# Designing a nanobody against a bacterial polymerase nucleotidyl transferase domain-containing protein

Target: MKSILKKTLKEVVAKITKHLNPEKIILFGSYAYGKPGEDSDLDLFIVMESDERASKRRIKVSRLFWDRQMPMDFVVKTPSEVSERLAMGDPFVKKIIEKGKILYERKIN

Starting nanobody, numbered sequentially along its chain: QVQLQESGGGLVQAGGSLRLSCAASGNLDDFNAVGWYRQAPGKEREFVASIIVILGPDYADSVKGRFTISRDNAKNTVYLQMNSLKPEDTAVYYCAVSRLLFAERESDYDYWGQGTQVTVSS

Co-folded model of the target and the binder:
Amino acid sequence: MKSILKKTLKEVVAKITKHLNPEKIILFGSYAYGKPGEDSDLDLFIVMESDERASKRRIKVSRLFWDRQMPMDFVVKTPSEVSERLAMGDPFVKKIIEKGKILYERKIN
Amino acid sequence: QVQLQESGGGLVQAGGSLRLSCAASGNLDDFNAVGWYRQAPGKEREFVASIIVILGPDYADSVKGRFTISRDNAKNTVYLQMNSLKPEDTAVYYCAVSRLLFAERESDYDYWGQGTQVTVSS
């Protein structure tokens, strides 16, 4: 279990960073906070700049994992969208930022 | 901000044991990985062991079965129990913390301790 999860999460980071330009990738949901069930998705929150609509961003990310062996769900927001949602008090984004597990974060240039 | 202080190093005969401690001034719960690295003279710093939240401990192949990493959350301290020490284990040992779940490279770690010398004589 842990070795498969570790391998899958490493693949997620490698593919997203290779093909996209993320600022941050965060694991959230049951894999991050609790005990995942057999039907649980691997929930991934990606922060990156984009001029595209949210649905197009999600499709672009999903295509990188067309052959995935685990169910995955992606949420893709720009840095400004994250800041806006936090300022509004969005509990979904707040929990991810506060309790999610950071898989990747771009270092300051 | 977190400050890390290693202790427990010293001189030991081959086959002996040492226990390293890493005390943190900040809250280690803010970090997903806590790890130990070591640097021998003339060599690059190398990974030794880590505790990664949700994934548990991980070890370099060269120390598996001999070293055990552990964490005491109440004391905000990480330990490295080193058994069956070899002259090749001689190095300065550093603890480090990372906000990343996979802190596999030196650049993945946010804060580092000052190091403690371990010397294993044959």

All structures and outcomes here come from comparing predicted interfaces, and none is measured.

## CDR1, CDR2 and the target's first helix

Round 1 changes binder Asn32 to Asp and Leu55 to Gln. Asn32, in CDR1, grazes target Lys101 and Ile102, while Leu55, in CDR2, rests on the target's helical Leu5 and Lys6. When both changes are introduced, the predicted complex is weaker and has no reliable pose. Lost hydrophobic packing could be responsible, but so could the new charge. The starting design remains the template, the best design so far.

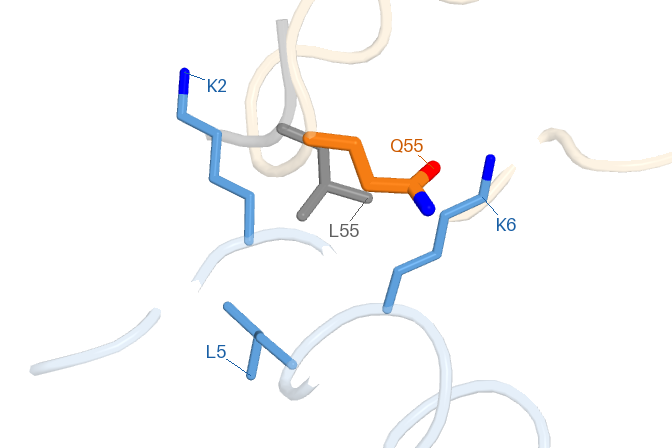
Leu55 to Gln, overlaid on the earlier pose near target Lys2, Leu5 and Lys6, with the old side chain gray, the new one orange and target residues blue. In every panel, a dashed line is a polar contact in that particular model; a bond that most other predictions lack is treated as absent in the text.

Round 2 changes binder Asp58 to Glu and Ala103 to Pro. Asp58, in CDR2, forms a salt bridge with target Lys6; Ala103, in CDR3, has no stable contact. With this pair, the binder is predicted to grip the target far better, and it becomes the template. Glu58 keeps the bridge and also packs against Lys6, while Pro103 stays off the target. Binder Leu101 picks up target Lys101, Phe102 picks up Leu103, and Leu55 trades Leu5 for Lys2. Glutamate's longer reach or a loop stiffened by proline could each contribute.

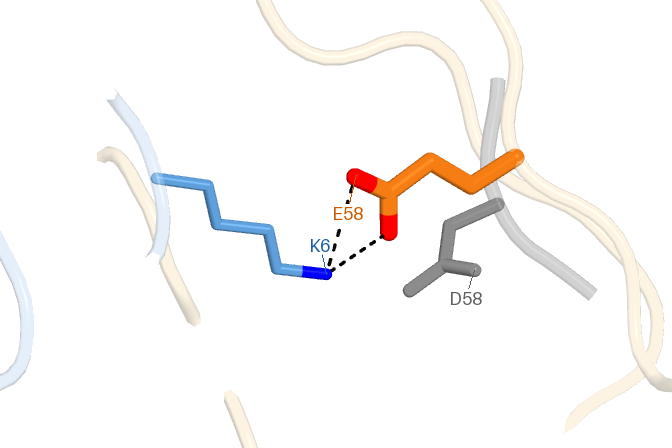
Asp58 to Glu beside target Lys6.

Round 3 changes binder Asn32, now lying against target Lys101, to Ser. The variant is predicted to enhance affinity and is carried forward. Ser32 only brushes Lys101, so no added contact explains the gain; a smaller side chain may simply fit more easily.

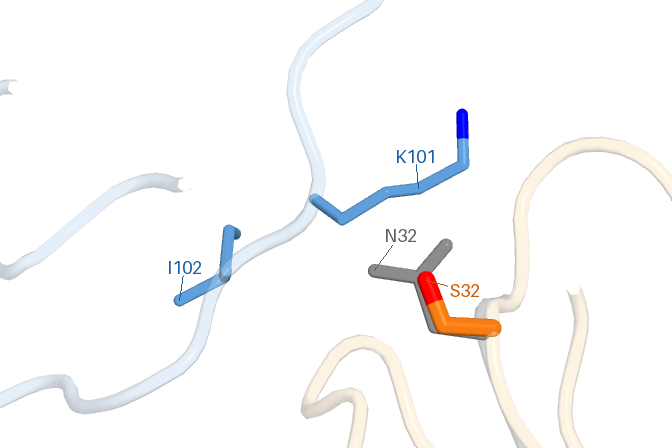
Asn32 to Ser near target Lys101 and Ile102.

## CDR3 between strand and helix

Round 4 changes binder Leu100 to Tyr and Asp108 to Leu, both in CDR3. Leu100 packs against target Ile102 and Tyr104, and Asp108 grazes Lys107 in a target loop. The variant is expected to associate less readily than the template. Tyr100 keeps Ile102 and gains packing and a hydrogen bond with target Glu105, but leaves Tyr104; Leu108 has no lasting contact. The hydrogen bond apparently cannot offset the altered packing, the lost acid, or both.

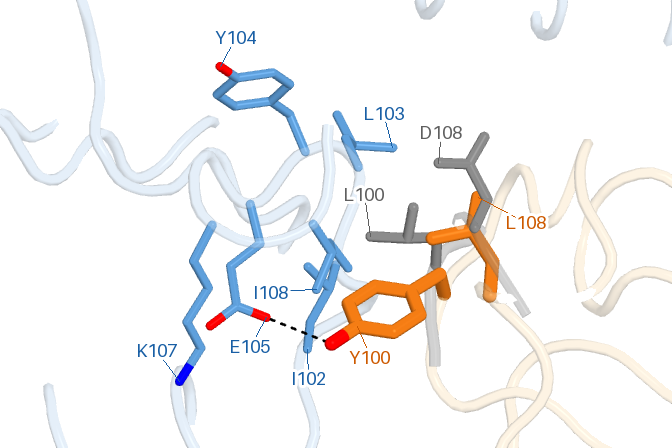
Leu100 to Tyr and Asp108 to Leu near target Ile102, Tyr104, Glu105 and Lys107.

Round 5 changes binder Phe102 to Gln and Asp108 to Asn. Phe102 spans target Lys6, Leu9 and Lys10 on the helix and Leu103 on the strand, while Asp108 skims Lys107. Applied to the template, the pair strongly disfavors predicted binding. Gln102 retains only Lys10, and Asn108 holds nothing steadily. Losing a ring that covers leucines and lysine carbon chains is a plausible cause, though the acid disappears too.

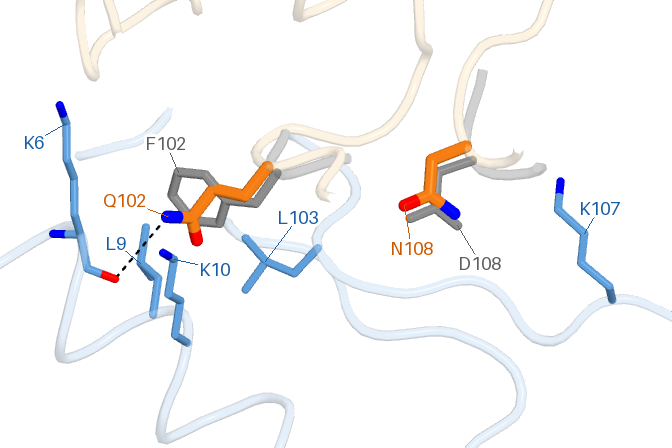
Phe102 to Gln and Asp108 to Asn with target Lys6, Leu9, Lys10, Leu103 and Lys107.

Round 6 changes binder Leu100 to Asn and Leu101 to Tyr. Leu100 sits on target Ile102 and Tyr104; Leu101 lies against Lys101 and Leu103 and makes a backbone-to-backbone hydrogen bond with Ile102. This binder greatly underperforms the template in predicted binding. No dependable pose emerges, perhaps because neighboring leucines at the strand are disturbed together.

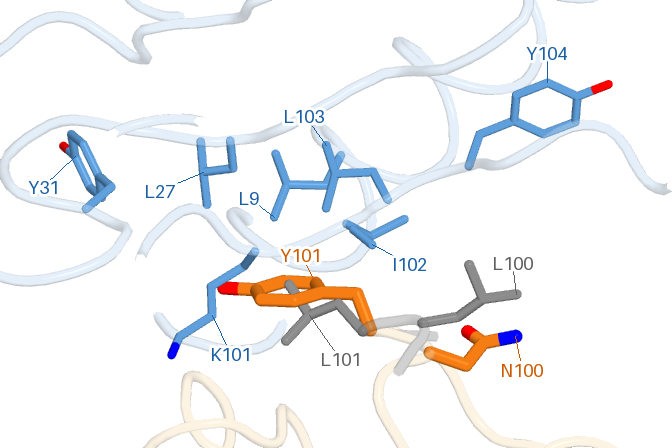
Leu100 to Asn and Leu101 to Tyr near target Lys101, Ile102, Leu103 and Tyr104.

Round 7 changes binder Arg99 to Tyr and Leu100 to Met. Arg99, in CDR3, forms a salt bridge with target Glu105, next to Leu100's contacts with Ile102 and Tyr104. With both introduced, the modelled complex is weaker. Tyr99 merely brushes Ile102, and Met100 brushes Ile102 and Leu103. The charge pair and the close packing both vanish, and either could matter.

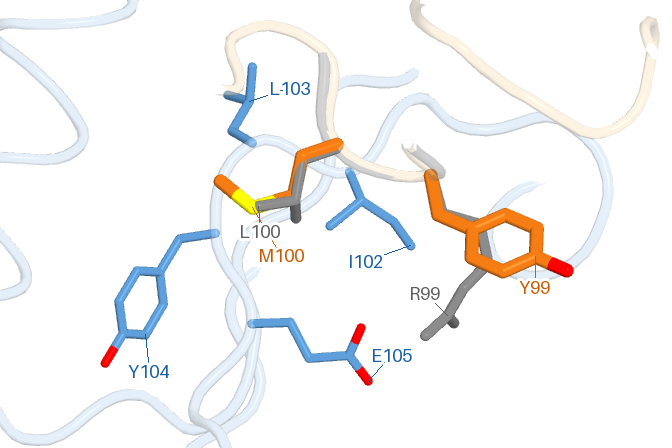
Arg99 to Tyr and Leu100 to Met beside target Ile102, Leu103, Tyr104 and Glu105.

Round 8 changes binder Glu58 to Ile and Phe102 to Asp. Both original residues touch target Lys6, Glu58 through a salt bridge, and Phe102 also covers Leu9, Lys10 and Leu103. This binder's predicted grip is far worse, and its placement is uncertain. The pair probably mismatches the surface twice, removing a lysine's acidic partner and putting a charge where leucines were covered.

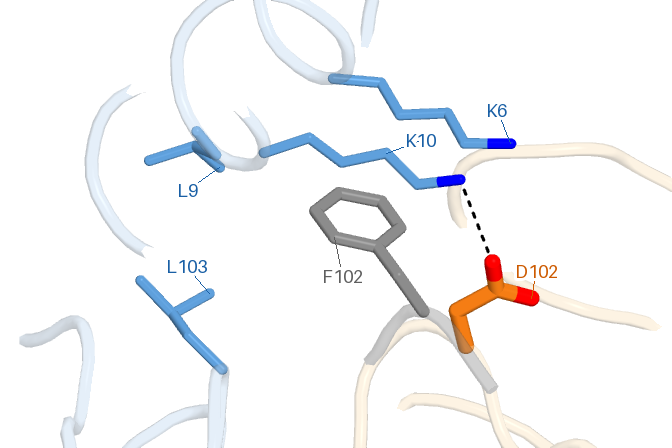
Phe102 to Asp among target Lys6, Leu9, Lys10 and Leu103.

Round 9 changes binder Arg99, the partner of target Glu105, to Gly. The prediction classes this variant as affinity-lowering. Gly99 has only slight contact with Ile102. The missing salt bridge may account for the loss, although glycine may also loosen CDR3.

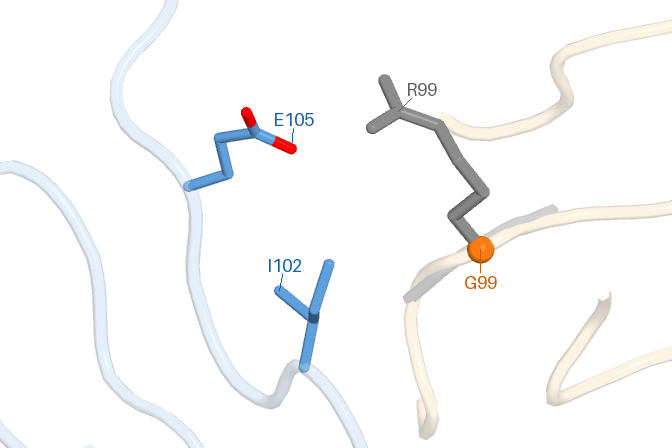
Arg99 to Gly near target Ile102 and Glu105.

Round 10 changes binder Leu101 to Tyr alone, at the position that packs against target Lys101 and Leu103 and bonds to the Ile102 backbone. The variant is predicted to associate far less readily than the template. Tyr101 keeps all those contacts, but binder Phe102 loses target Leu103 and binder Glu104 loses its salt bridge with target Lys10. The larger ring seems to displace the rest of the loop, and could by itself explain much of round 6.

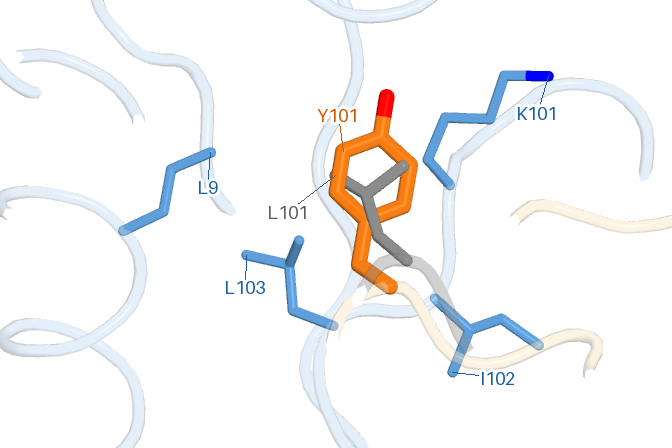
Leu101 to Tyr with target Leu9, Lys101, Ile102 and Leu103.

Round 11 changes only binder Leu100, which rests on target Ile102 and Tyr104, to Met. On the template, this disfavors computed binding. Met100 just skims Ile102 and Leu103, and binder Arg99 loses its bridge to target Glu105. Leucine's branched shape probably seats this stretch better than a flexible chain, so the loss in round 7 need not come from Tyr99.

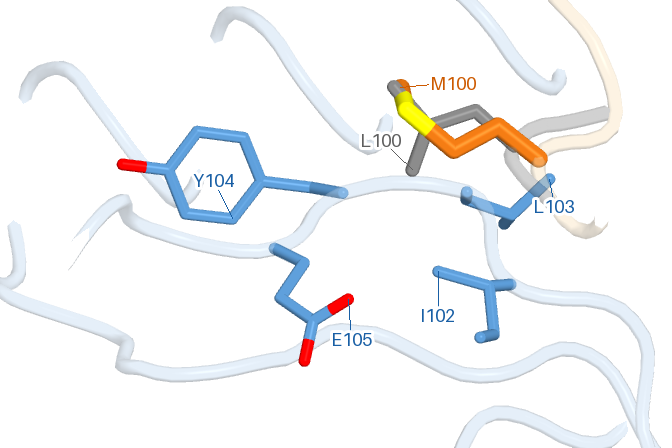
Leu100 to Met beside target Ile102, Leu103, Tyr104 and Glu105.

## CDR2 at the helical surface

Round 12 changes binder Leu55, which lies across target Lys2 and Lys6, to Tyr. This binder falls short of the template in predicted binding. Tyr55 retains Lys2 but gives up Lys6, suggesting that a rigid ring fits between the lysines less well than leucine.

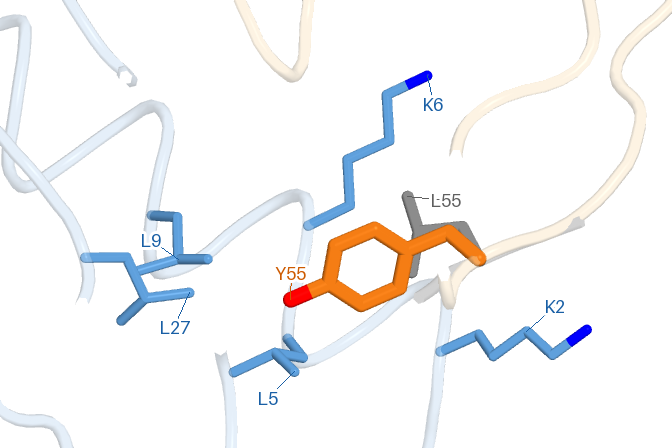
Leu55 to Tyr near target Lys2, Leu5, Lys6, Leu9 and Leu27.

Round 13 changes binder Ile54 to Phe and Leu100 to Asn. Ile54, in CDR2, lightly touches target Lys2, Leu5, Leu27, Tyr31 and Ala32; Leu100 packs against Ile102 and Tyr104. When these changes are introduced, the predicted complex is far weaker, without a trustworthy pose. Phe54 may be too bulky, or Asn100 too polar for its hydrophobic seat.

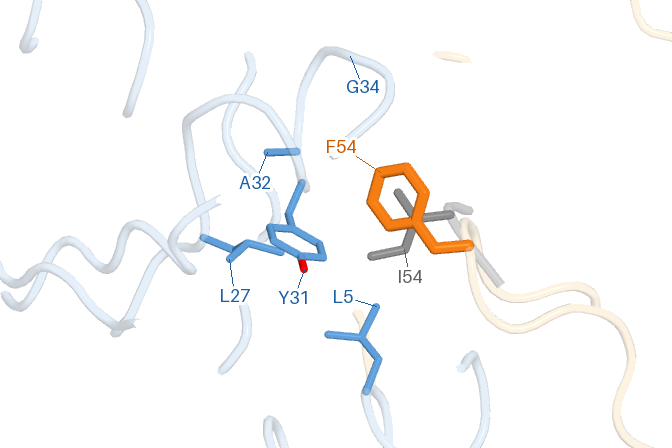
Ile54 to Phe near target Leu5, Leu27, Tyr31, Ala32 and Gly34.

## The rim and the center of the interface

Round 14 changes binder Val34 to Leu in CDR1 and Arg105 to Glu in CDR3. Neither original residue touches the target consistently. With the pair, the binder is predicted to grip better, and it becomes the template. Leu34 remains off the target, but binder Glu105 and Asp108 both form salt bridges with target Lys107. Reversing a positive charge near a lysine is the likelier explanation, though an indirect effect of Leu34 cannot be excluded.

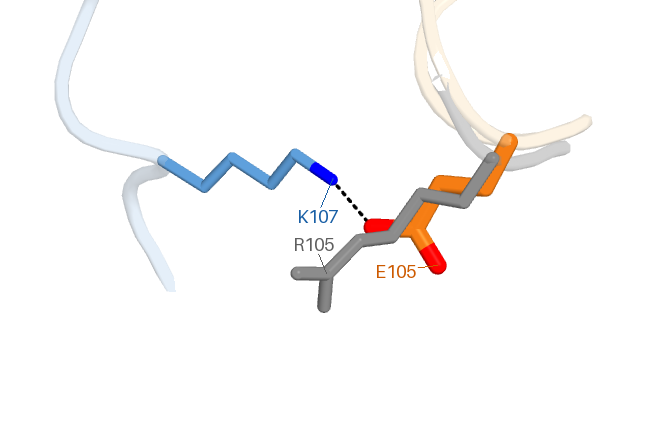
Binder Arg105 to Glu beside target Lys107.

Round 15 changes binder Leu55 to Val and Asp108 to Tyr. Leu55 now packs against target Lys2 and Lys6, with a backbone hydrogen bond to Lys2, and Asp108 pairs with Lys107. The variant is predicted to lower affinity. Val55 reaches only Lys6, Tyr108 leans on Lys107 without a salt bridge, and binder Leu101 loses target Lys101. Shorter reach and lost charge may both count.

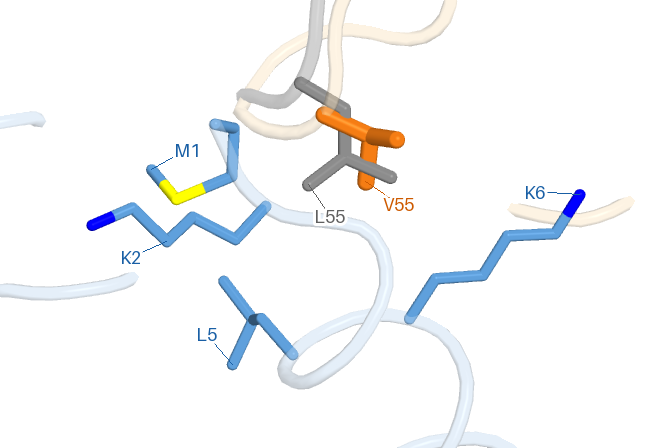
Leu55 to Val near target Met1, Lys2, Leu5 and Lys6.

Round 16 changes binder Phe102 to Asn and Asp108 to Pro. Phe102 covers target Lys6, Leu9, Lys10 and Leu103, while Asp108 bridges to Lys107. The variant is expected to associate much less readily than the template, and no convincing pose is found. This fits the earlier polar replacements of Phe102, although proline also removes an acid and may distort the loop.

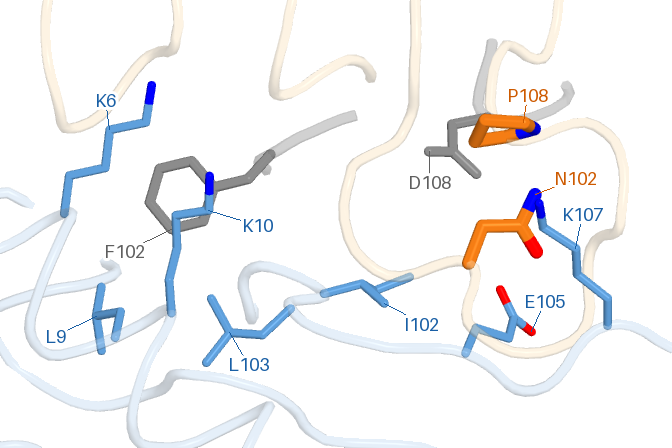
Phe102 to Asn and Asp108 to Pro, overlaid on the earlier pose near target Lys6, Leu9, Lys10, Leu103 and Lys107.

Round 17 changes binder Ile54 to Leu and Arg99 to Met. In this template, Ile54 packs against target Lys101, and Arg99 only grazes Ile102, no longer bridging to target Glu105. Together the changes disfavor predicted binding. Leu54 makes faint contacts with Lys2, Leu27, Tyr31, Ala32 and Lys101, and Met99 still grazes Ile102. Binder Leu101 loses target Lys101 and Phe102 loses Leu103, suggesting that one or both changes unsettle the central packing.

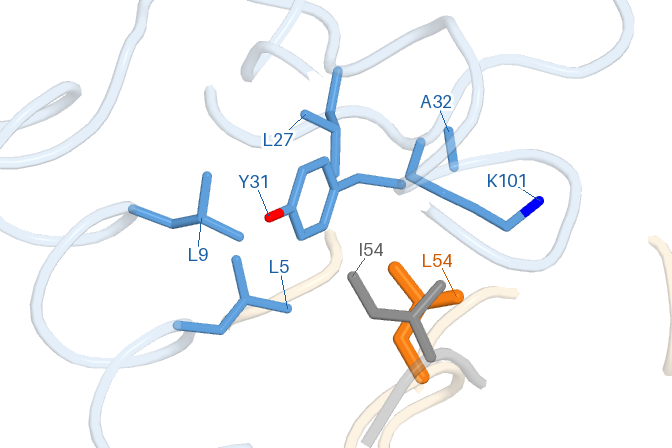
Ile54 to Leu among target Leu5, Leu9, Leu27, Tyr31, Ala32 and Lys101.

Round 18 changes binder Arg99, with its light touch on target Ile102, to Lys. This binder roughly matches the template in predicted binding, and Arg99 is kept. Lys99 makes the same faint contact, so another long, positive side chain seems to serve about as well.

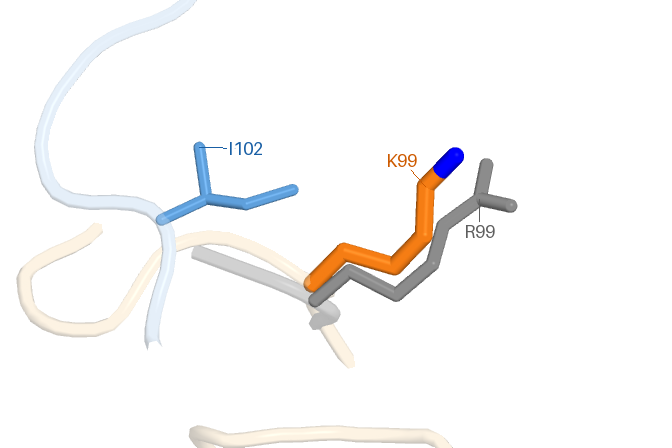
Arg99 to Lys near target Ile102.

Round 19 changes binder Phe102, seated on target Lys6, Leu9, Lys10 and Leu103, to Trp. When it is introduced, the predicted complex is far weaker. Trp102 touches the same residues, so the contacts do not explain the drop. The site may suit phenylalanine's particular size and shape, with aromatic character alone being insufficient.

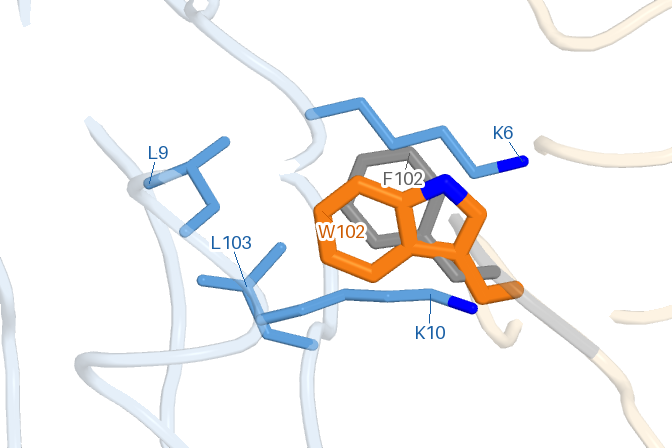
Phe102 to Trp with target Lys6, Leu9, Lys10 and Leu103.

## The whole interface

The best design is the template from round 14, carrying Asn32 to Ser, Val34 to Leu, Asp58 to Glu, Ala103 to Pro and Arg105 to Glu. Its interface is modelled with confidence, and its predicted binding is far better than the start's.

Final nanobody: QVQLQESGGGLVQAGGSLRLSCAASGNLDDFSALGWYRQAPGKEREFVASIIVILGPEYADSVKGRFTISRDNAKNTVYLQMNSLKPEDTAVYYCAVSRLLFPEEESDYDYWGQGTQVTVSS

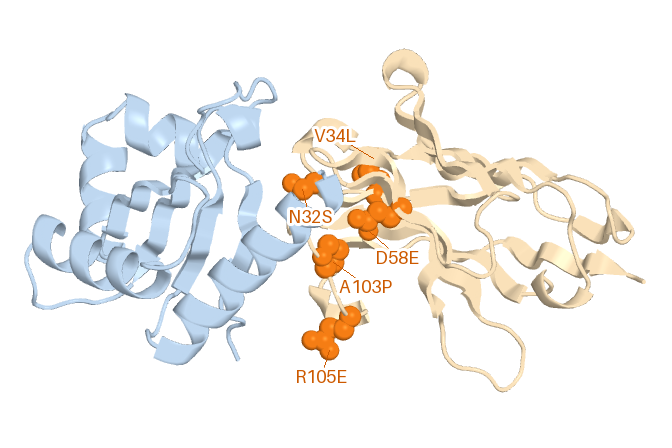
The final complex, with the target pale blue, the binder pale orange and side chains that differ from the start as orange spheres.

The predictions favor a closely fitted hydrophobic center in CDR3. Binder Leu100 rests on target Ile102, Leu101 packs against Lys101 and Leu103 while bonding to the Ile102 backbone, and Phe102 joins the helix to the strand. In CDR2, Val53 and Ile54 lie against target Lys101, and Leu55 spans Lys2 and Lys6. In CDR1, a small serine is preferred to asparagine at position 32.

Around that center, the predictions favor acids facing the target's lysines: binder Glu58 with Lys6, Glu104 with Lys10, and Glu105 and Asp108 with Lys107, to which binder Ser107 also hydrogen-bonds. Binder position 99 accepts Arg or Lys.

They argue against larger rings at binder positions 55, 101 and 102, and against methionine at 100. Polar replacements at 100 or 102, and removal of the acids at 58 or 108, also look unfavorable, though these appear only in paired changes.